# Minibinder edits against an Odoribacteraceae iron-molybdenum cofactor biosynthesis domain protein

The target was a dinitrogenase iron-molybdenum cofactor biosynthesis domain-containing protein from Odoribacteraceae, possibly represented here by a single domain. The binder was an 87-residue minibinder.

Target sequence: MKAALFFEDNQLCHLGENIGEKAIKVSTITTEDDKVVSIKNSEVKNRNMNYFIQWLVDCGIKMIYVSGIDEKVKRFFEQMKIIVNVKNQSDKTLLLAEITSQK

Starting binder sequence: GLSDAELDELLFEAGVDFVRVFSAVRNRHRRAGEAKIEDIMAEVEPVIRRKVRRGATGLSPEEAERVFEAFFRSSANDMREYFRDNN

Predicted starting complex, target first:
């Protein structure tokens, strides 16, 4: 299973329709048998929503973690069968523990 | 005519359809060993045109085509950039 964490300045960020207007760091977490098997870090800047959605779909992302999200963007993710998790804390250790517990 | 809200919903659905159709067409071309962006777009374009036209109830054929062309030009340019970066 793959999940994506969206960070801006080491905090989970808000995703709007203008994705990557400020540089966003994306951590892609791959889990197998409730264990983290891979973490890949990428950076996204100045990409439109279509580009970004296609990228996540091609990566096989099943869920994302953000601090907030515009409703239209959330609808798009949901239509692509991507679960949107909105969190009010950005501790990567706690986030990884949650990702591995969701199965 | 369509209201602004109806037009927004049409274009949202077209965006979702574009991602789904683009992915399916590209994956088929990759499996065949021939994934060229212009061949992919040539196959995607009529499918998305048809979907937009079916959803554009209340527009004349000419109005529906103008909506499709504006949408597809922008979306196709985005996907060409994506393909170039991730090919």
């Amino acid at each position: 299973m793959k999940a994506a964490l969206f960070f801006e300045d080491n905090q989970l960020c808000h995703l709007g329709e203008n994705i990557g207007e400020k540089a966003i760091k994306v951590s892609t977490i791959t889990t197998e048998d409730d264990k983290v098997v891979s973490i890949k870090n990428s950076e996204v800047k100045n990409r439109n929503m279509n580009y970004f959605i296609q990228w996540l779909v091609d990566c096989g992302i099943k869920m994302i973690y953000v601090s907030g999200i515009d409703e239209k963007v959330k609808r798009f993710f949901e239509q692509m069968k991507i679960i949107v998790n909105v969190k009010n804390q950005s501790d990567k250790t706690l986030l990884l523990a949650e990702i591995t517990s969701q199965k | 005519g369509l209201s602004d809200a109806e037009l927004d919903e049409l274009l949202f659905e077209a965006g979702v359809d574009f991602v789904r159709v683009f992915s399916a067409v590209r994956n088929r071309h990759r499996r065949a060993g021939e994934a060229k962006i212009e061949d992919i777009m040539a196959e995607v374009e009529p499918v998305i045109r048809r979907k937009v036209r079916r959803g554009a109830t209340g527009l004349s054929p000419e109005e529906a085509e103008r909506v499709f062309e504006a949408f597809f030009r922008s979306s196709a340019n985005d996907m060409r950039e994506y393909f170039r970066d991730n090919n």

The site lay mainly on two helical stretches of the target. One carried N50, Y51, I53, Q54, W55, V57 and D58, and the other K72, R75, F76, Q79 and M80. Loop residues N46, R47, N48 and K81 bordered them. The starting binder laid helix 1 across both stretches and helix 3 along the first and its adjoining loop.

All structures and effects on binding described here came from computation, not measurement. Each design was made from the incumbent, the best design up to that point, and compared with it. Edits always refer to binder residues.

## Y82I

According to the prediction, Y82I made the binder about as good at holding the target as before. On helix 3, Y82 had rested against target Y51, Q54 and W55 and hydrogen-bonded to D58. Isoleucine packed against all of these without the hydrogen bond. Elsewhere, binder V16, F18 and V19 gained packing, while F22 lost it and S23 and D78 lost hydrogen bonds. Nonpolar bulk seemed sufficient here, though gains and losses may have offset each other. The starting design remained the incumbent.

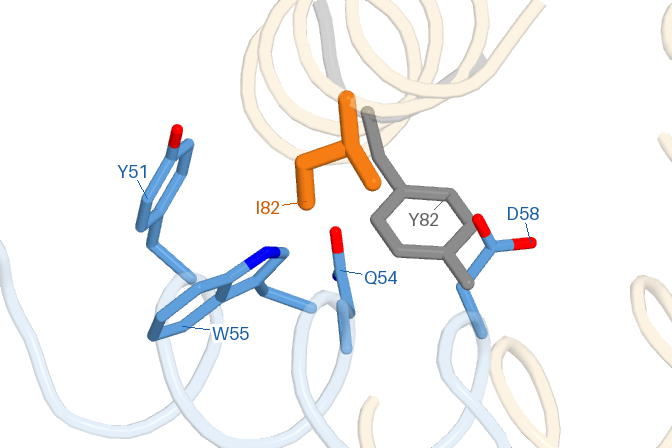
Y82I with target Y51, Q54, W55 and D58, the old binder laid onto the new pose, with the old side chain gray, the new one orange and target residues blue. Only one of the repeated predictions is pictured each time, with dashes for its possible hydrogen bonds; the text counts only contacts that most of the models share.

## V19S

Predicted binding to the target under V19S was impaired. V19, on helix 1, had sat against target F76 and M80, whereas serine reached only M80. A small polar side chain probably covered this hydrophobic patch poorly, and valine stayed.

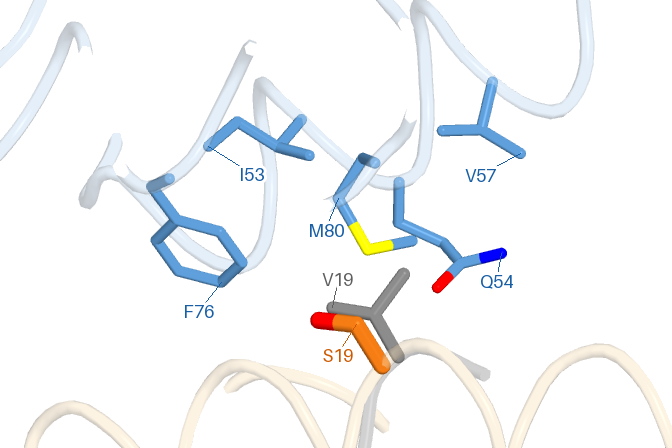
V19S with target I53, Q54, V57, F76 and M80.

## E9Y

The E9Y variant's modelled binding underperformed the incumbent's. E9, early in helix 1, had formed a salt bridge with target R75, which tyrosine only grazed. Losing the charge pair with little packing in return was the likely cost, and the edit was dropped.

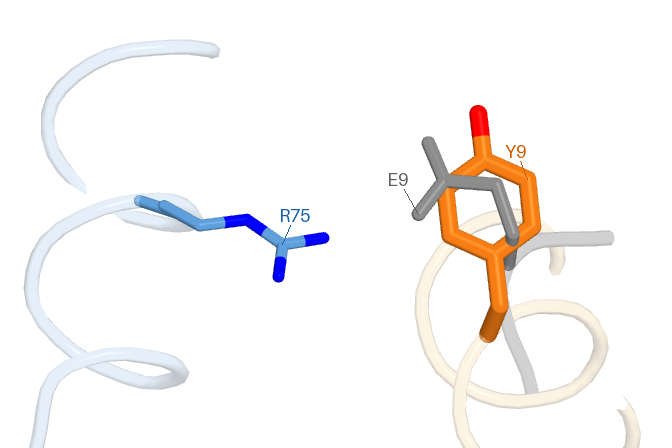
E9Y beside target R75.

## E9W

The prediction was that E9W made the binder worse at holding the target. Tryptophan exchanged the salt bridge for packing against target K72 and R75. Binder V19 and R20 gained some packing, but F12 came away from target R75 and Q79, and binder D85 no longer packed against target Y51. An aromatic ring apparently could not replace an acid beside these basic residues, so E9 was kept.

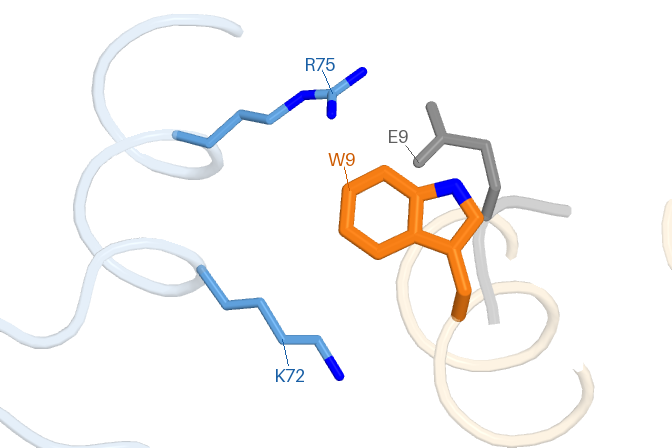
E9W beside target K72 and R75.

## V19D

Computed binding under V19D was severely impaired. Valine had packed against target F76 and M80, but the variant could not be placed reliably on the target, so its contacts were unknown. Burying a carboxylate against nonpolar side chains strips away its water without offering a partner, which plausibly explained why aspartate fared worse than serine. The edit was discarded.

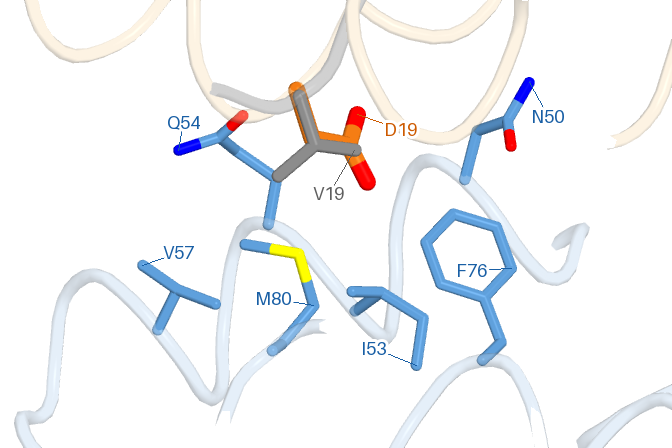
V19D laid onto the earlier design's pose, with target N50, I53, Q54, V57, F76 and M80.

## D85E

The D85E variant's predicted binding roughly paralleled the incumbent's. Near the end of helix 3, either acid formed a salt bridge with target R47 and a hydrogen bond to Y51. Packing against that tyrosine was lost at binder positions 85 and 81, seemingly at little cost while the polar links held. D85 was retained.

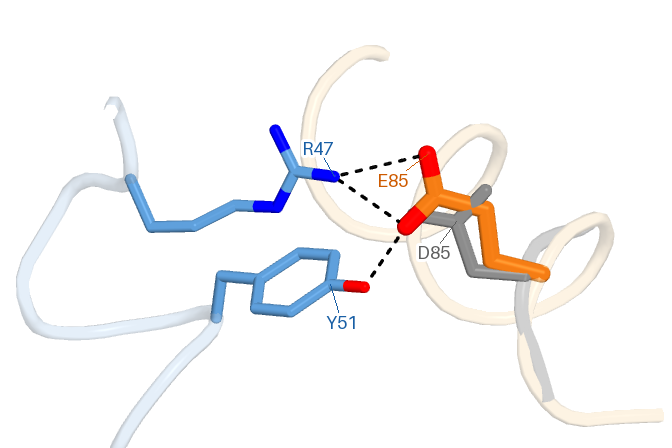
D85E with target R47 and Y51.

## R26L

According to the prediction, R26L made the binder better at holding the target. R26, on helix 1, had formed a salt bridge with target D58. Leucine only brushed target Q54 and D58, but binder R30, a helical turn further on, took over the bridge. The gain may therefore have been partly indirect, with R30 better placed to pair with the acid. The R26L design became the incumbent.

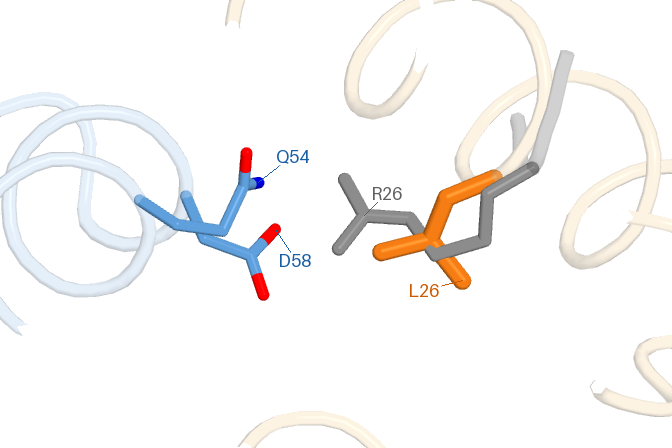
R26L with target Q54 and D58.

## R30I

Modelled binding under R30I was impaired. The salt bridge from helix 1 to target D58 disappeared, and isoleucine found no lasting contact. Binder S23 gained a hydrogen bond to that aspartate and V19 met target Q54, but these apparently did not make up for the charge pair. R30 stayed.

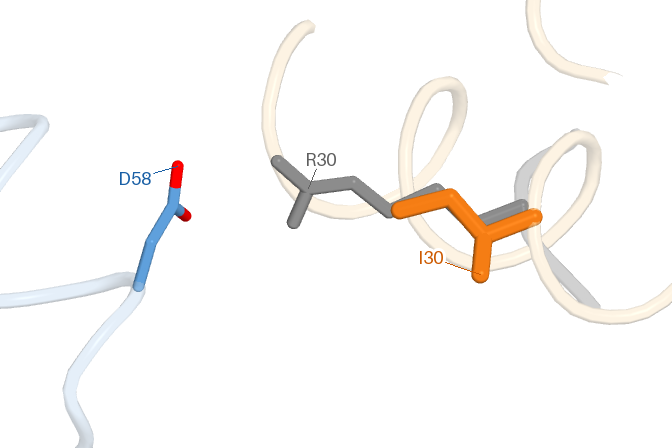
R30I near target D58.

## R30Y

The R30Y variant's computed binding fell short of the incumbent's. Tyrosine also gave up the bridge to target D58 and did not settle against the target. Size and a hydroxyl group seemed no substitute for positive charge, and the incumbent stood.

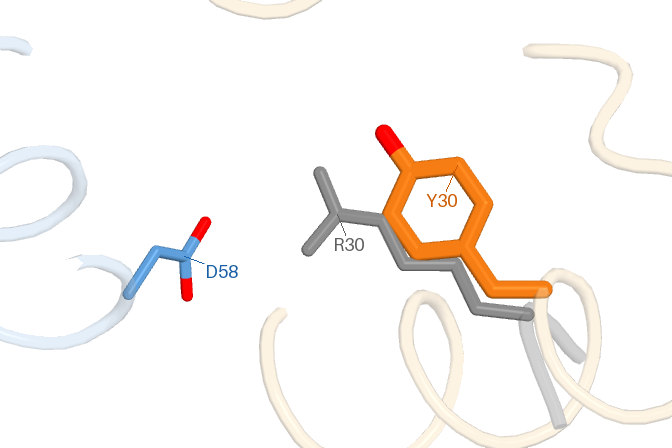
R30Y near target D58.

## V19L

V19L was predicted to make the binder better at holding the target. Leucine kept valine's contacts with target F76 and M80 and extended to N50 and I53, spanning both helical stretches. Binder D78 also gained packing and a hydrogen bond with target N50, while binder R20 came close to the like-charged target K81. Fuller occupation of the space between the helices probably outweighed any repulsion. V19L joined R26L in the incumbent.

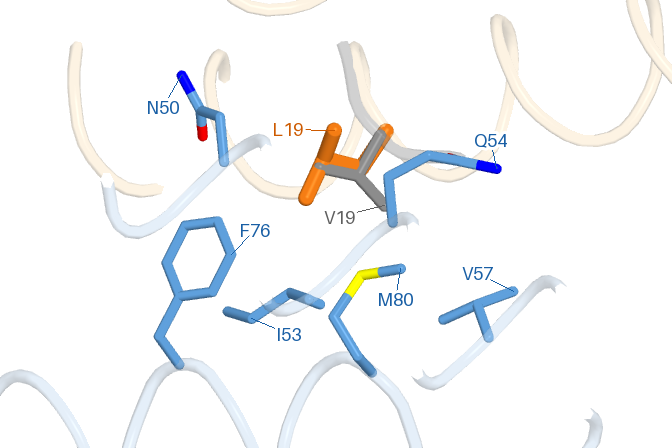
V19L with target N50, I53, Q54, V57, F76 and M80.

## L19Y

Predicted binding under L19Y was greatly impaired. Tyrosine kept all of leucine's partners, added target Q54 and made hydrogen bonds with N50, including to its backbone. Binder E81 also gained packing against target R47. These contacts did not explain the loss, although a rigid, polar-tipped ring may have crowded a space that suited leucine. L19 was kept.

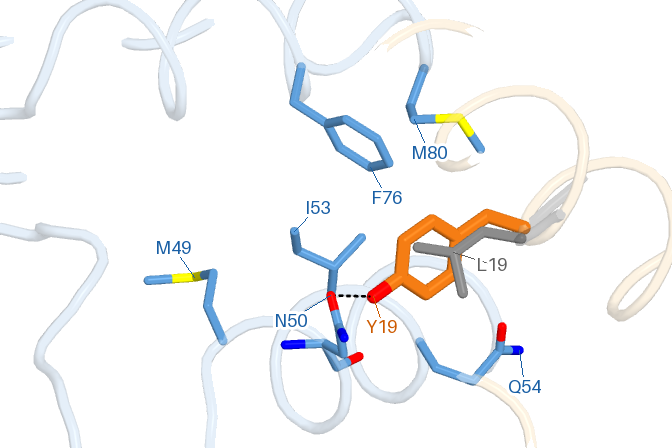
L19Y with target M49, N50, I53, Q54, F76 and M80.

## S23D

The S23D variant's modelled binding was about level with the incumbent's. On helix 1, aspartate preserved serine's hydrogen bond to target Q54 but placed a negative charge near target D58. The position seemed to tolerate this while the hydrogen bond survived. With no clear gain, S23 stayed.

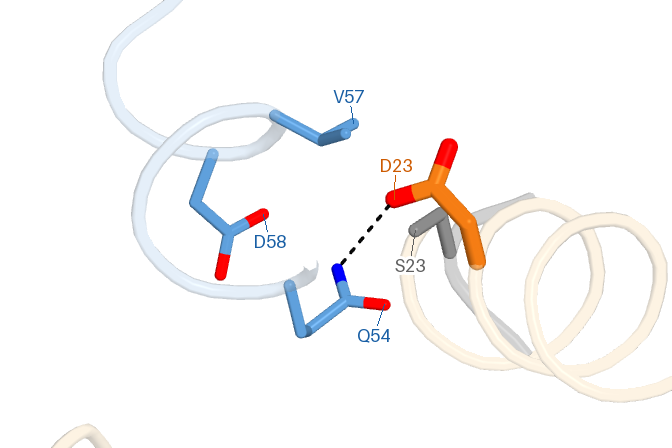
S23D with target Q54, V57 and D58.

## V16A

According to the prediction, V16A left the binder worse at holding the target. Alanine still touched target F76 and Q79 from helix 1, as valine had. Binder R20 gained a hydrogen bond to target Q79 and moved away from K81. The contacts alone did not account for the decline, but a lone methyl group presumably buried less of the target's F76 ring. The edit was dropped.

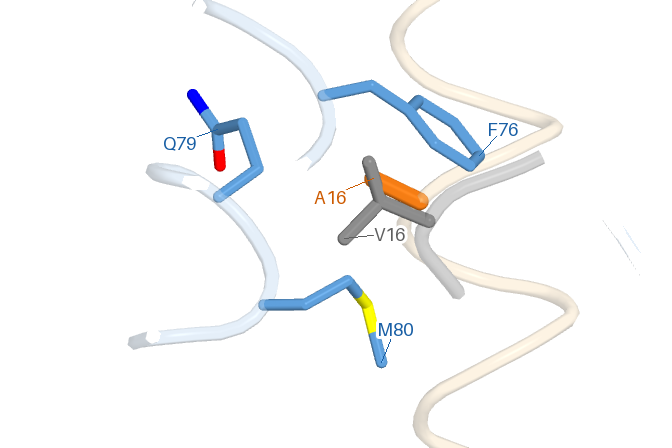
V16A with target F76, Q79 and M80.

## Y82A

Computed binding under Y82A was severely impaired. Y82 had lain against target Y51, Q54, W55 and D58 and hydrogen-bonded to the last, whereas the alanine variant yielded no dependable bound structure. Since isoleucine had been tolerated in the starting design, the missing bulk was a likelier cause than the missing hydroxyl. Y82 was retained.

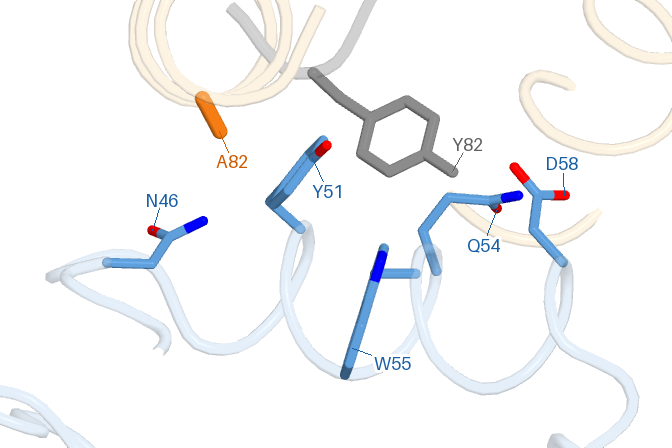
Y82A with target N46, Y51, Q54, W55 and D58.

## F12Q

The F12Q variant's predicted binding underperformed the incumbent's. F12, on helix 1, had nestled among target K72, R75, F76 and Q79. Glutamine packed only against R75 and F76 and hydrogen-bonded to Q79, while binder V16 picked up target M80. A broad nonpolar ring probably suited the target's phenylalanine and the long aliphatic stems around it better than an amide did. F12 stayed.

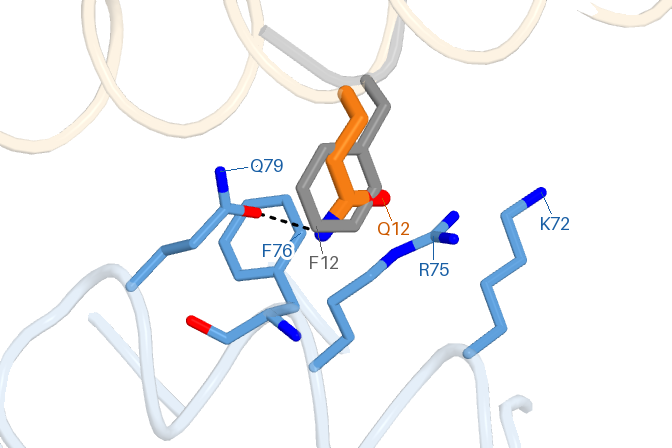
F12Q with target K72, R75, F76 and Q79.

## R30N

The prediction was that R30N made the binder worse at holding the target. Short, neutral asparagine lost the salt bridge to target D58 and made no stable contact in its place. Together with isoleucine and tyrosine, this suggested that the position depended on arginine's charge and reach, with polarity alone being insufficient. The incumbent was unchanged.

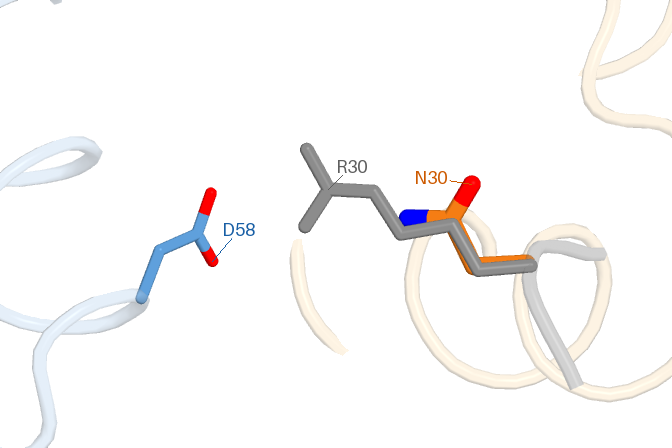
R30N near target D58.

## L26V

Modelled binding under L26V was impaired. Leucine's light touch on target Q54 and D58 vanished with valine, although binder R30 kept its bridge. So small a change in contacts explained little. Leucine's extra reach may have mattered, or β-branched valine may have suited the helix less well. L26 was kept.

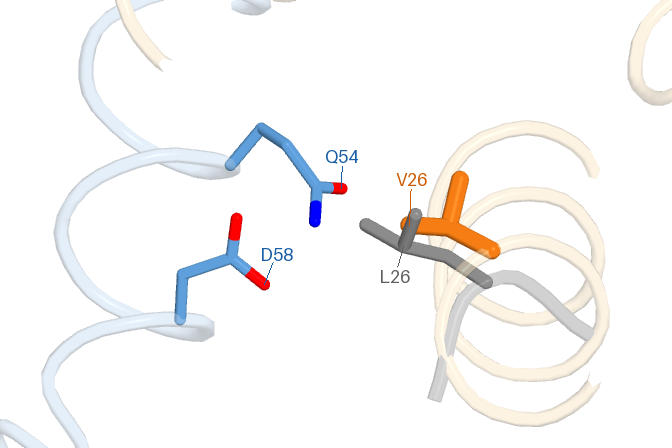
L26V with target Q54 and D58.

## L19R

The L19R variant's computed binding fell far below the incumbent's. Arginine still met target N50 and M80 and gained packing and a hydrogen bond with Q54, but it lost I53 and F76. As with aspartate, putting a charge into this largely hydrophobic space was the probable penalty. The edit was discarded.

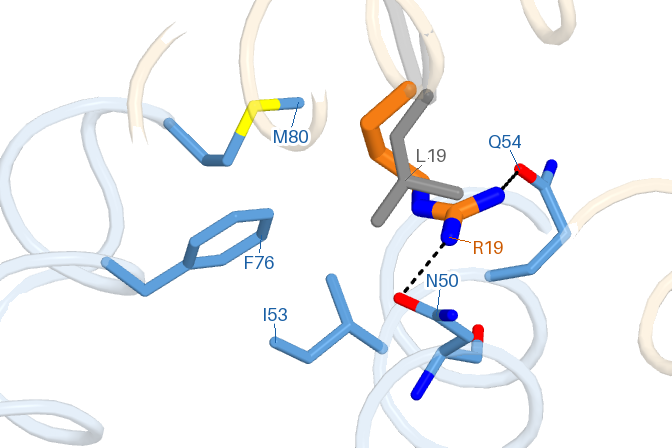
L19R with target N50, I53, Q54, F76 and M80.

## S23V

According to the prediction, S23V made the binder worse at holding the target. Valine traded serine's hydrogen bond to target Q54 for packing against V57. Because aspartate had kept that bond and held level, a polar partner for the glutamine seemed more useful here than added hydrophobic contact. S23 was retained.

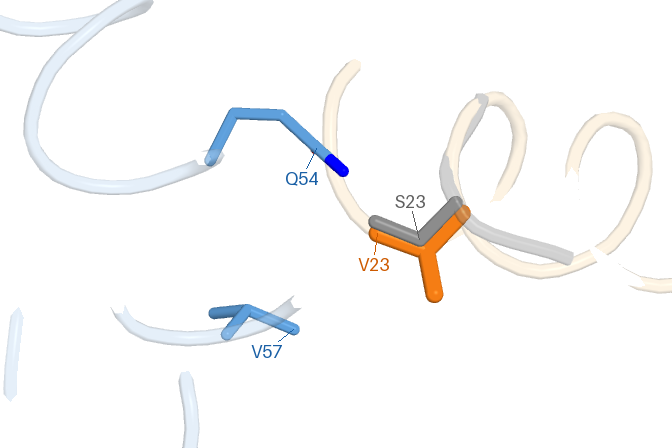
S23V with target Q54 and V57.

## The final design: V19L/R26L

The best design overall was V19L/R26L. Its predicted binding was far better than the starting design's, and its interface was modelled with confidence.

Final binder sequence: GLSDAELDELLFEAGVDFLRVFSAVLNRHRRAGEAKIEDIMAEVEPVIRRKVRRGATGLSPEEAERVFEAFFRSSANDMREYFRDNN

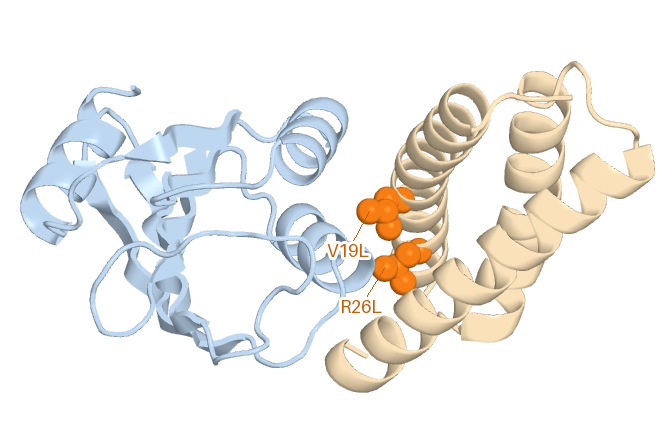
The whole final complex, with the target pale blue, the binder pale orange and the V19L/R26L side chains as orange spheres.

## What the predictions favored

The predictions favored a nonpolar ridge on binder helix 1 against target F76 and its neighbors, with phenylalanine at 12, valine over alanine at 16 and leucine at 19. Position 19 was especially selective for a medium-sized aliphatic side chain that could also reach target N50 and I53. Serine there was unfavorable, and aspartate, arginine and tyrosine were strongly so. On helix 3, position 82 needed bulk against target Y51, Q54 and W55, which tyrosine or isoleucine supplied and alanine did not.

Around this packing, the predictions favored complementary polar groups: an acid at binder position 9 for target R75, a small hydrogen-bonding residue at 23 for target Q54, and arginine at 30 for target D58, accompanied by leucine at 26. Either acid served at 85, opposite target R47. The edits to avoid were those that replaced the charges at 9 or 30 with neutral residues, shrank the side chains at 16 or 82, made 12 polar, put valine at 23 or 26, or placed a polar, charged or oversized group at 19.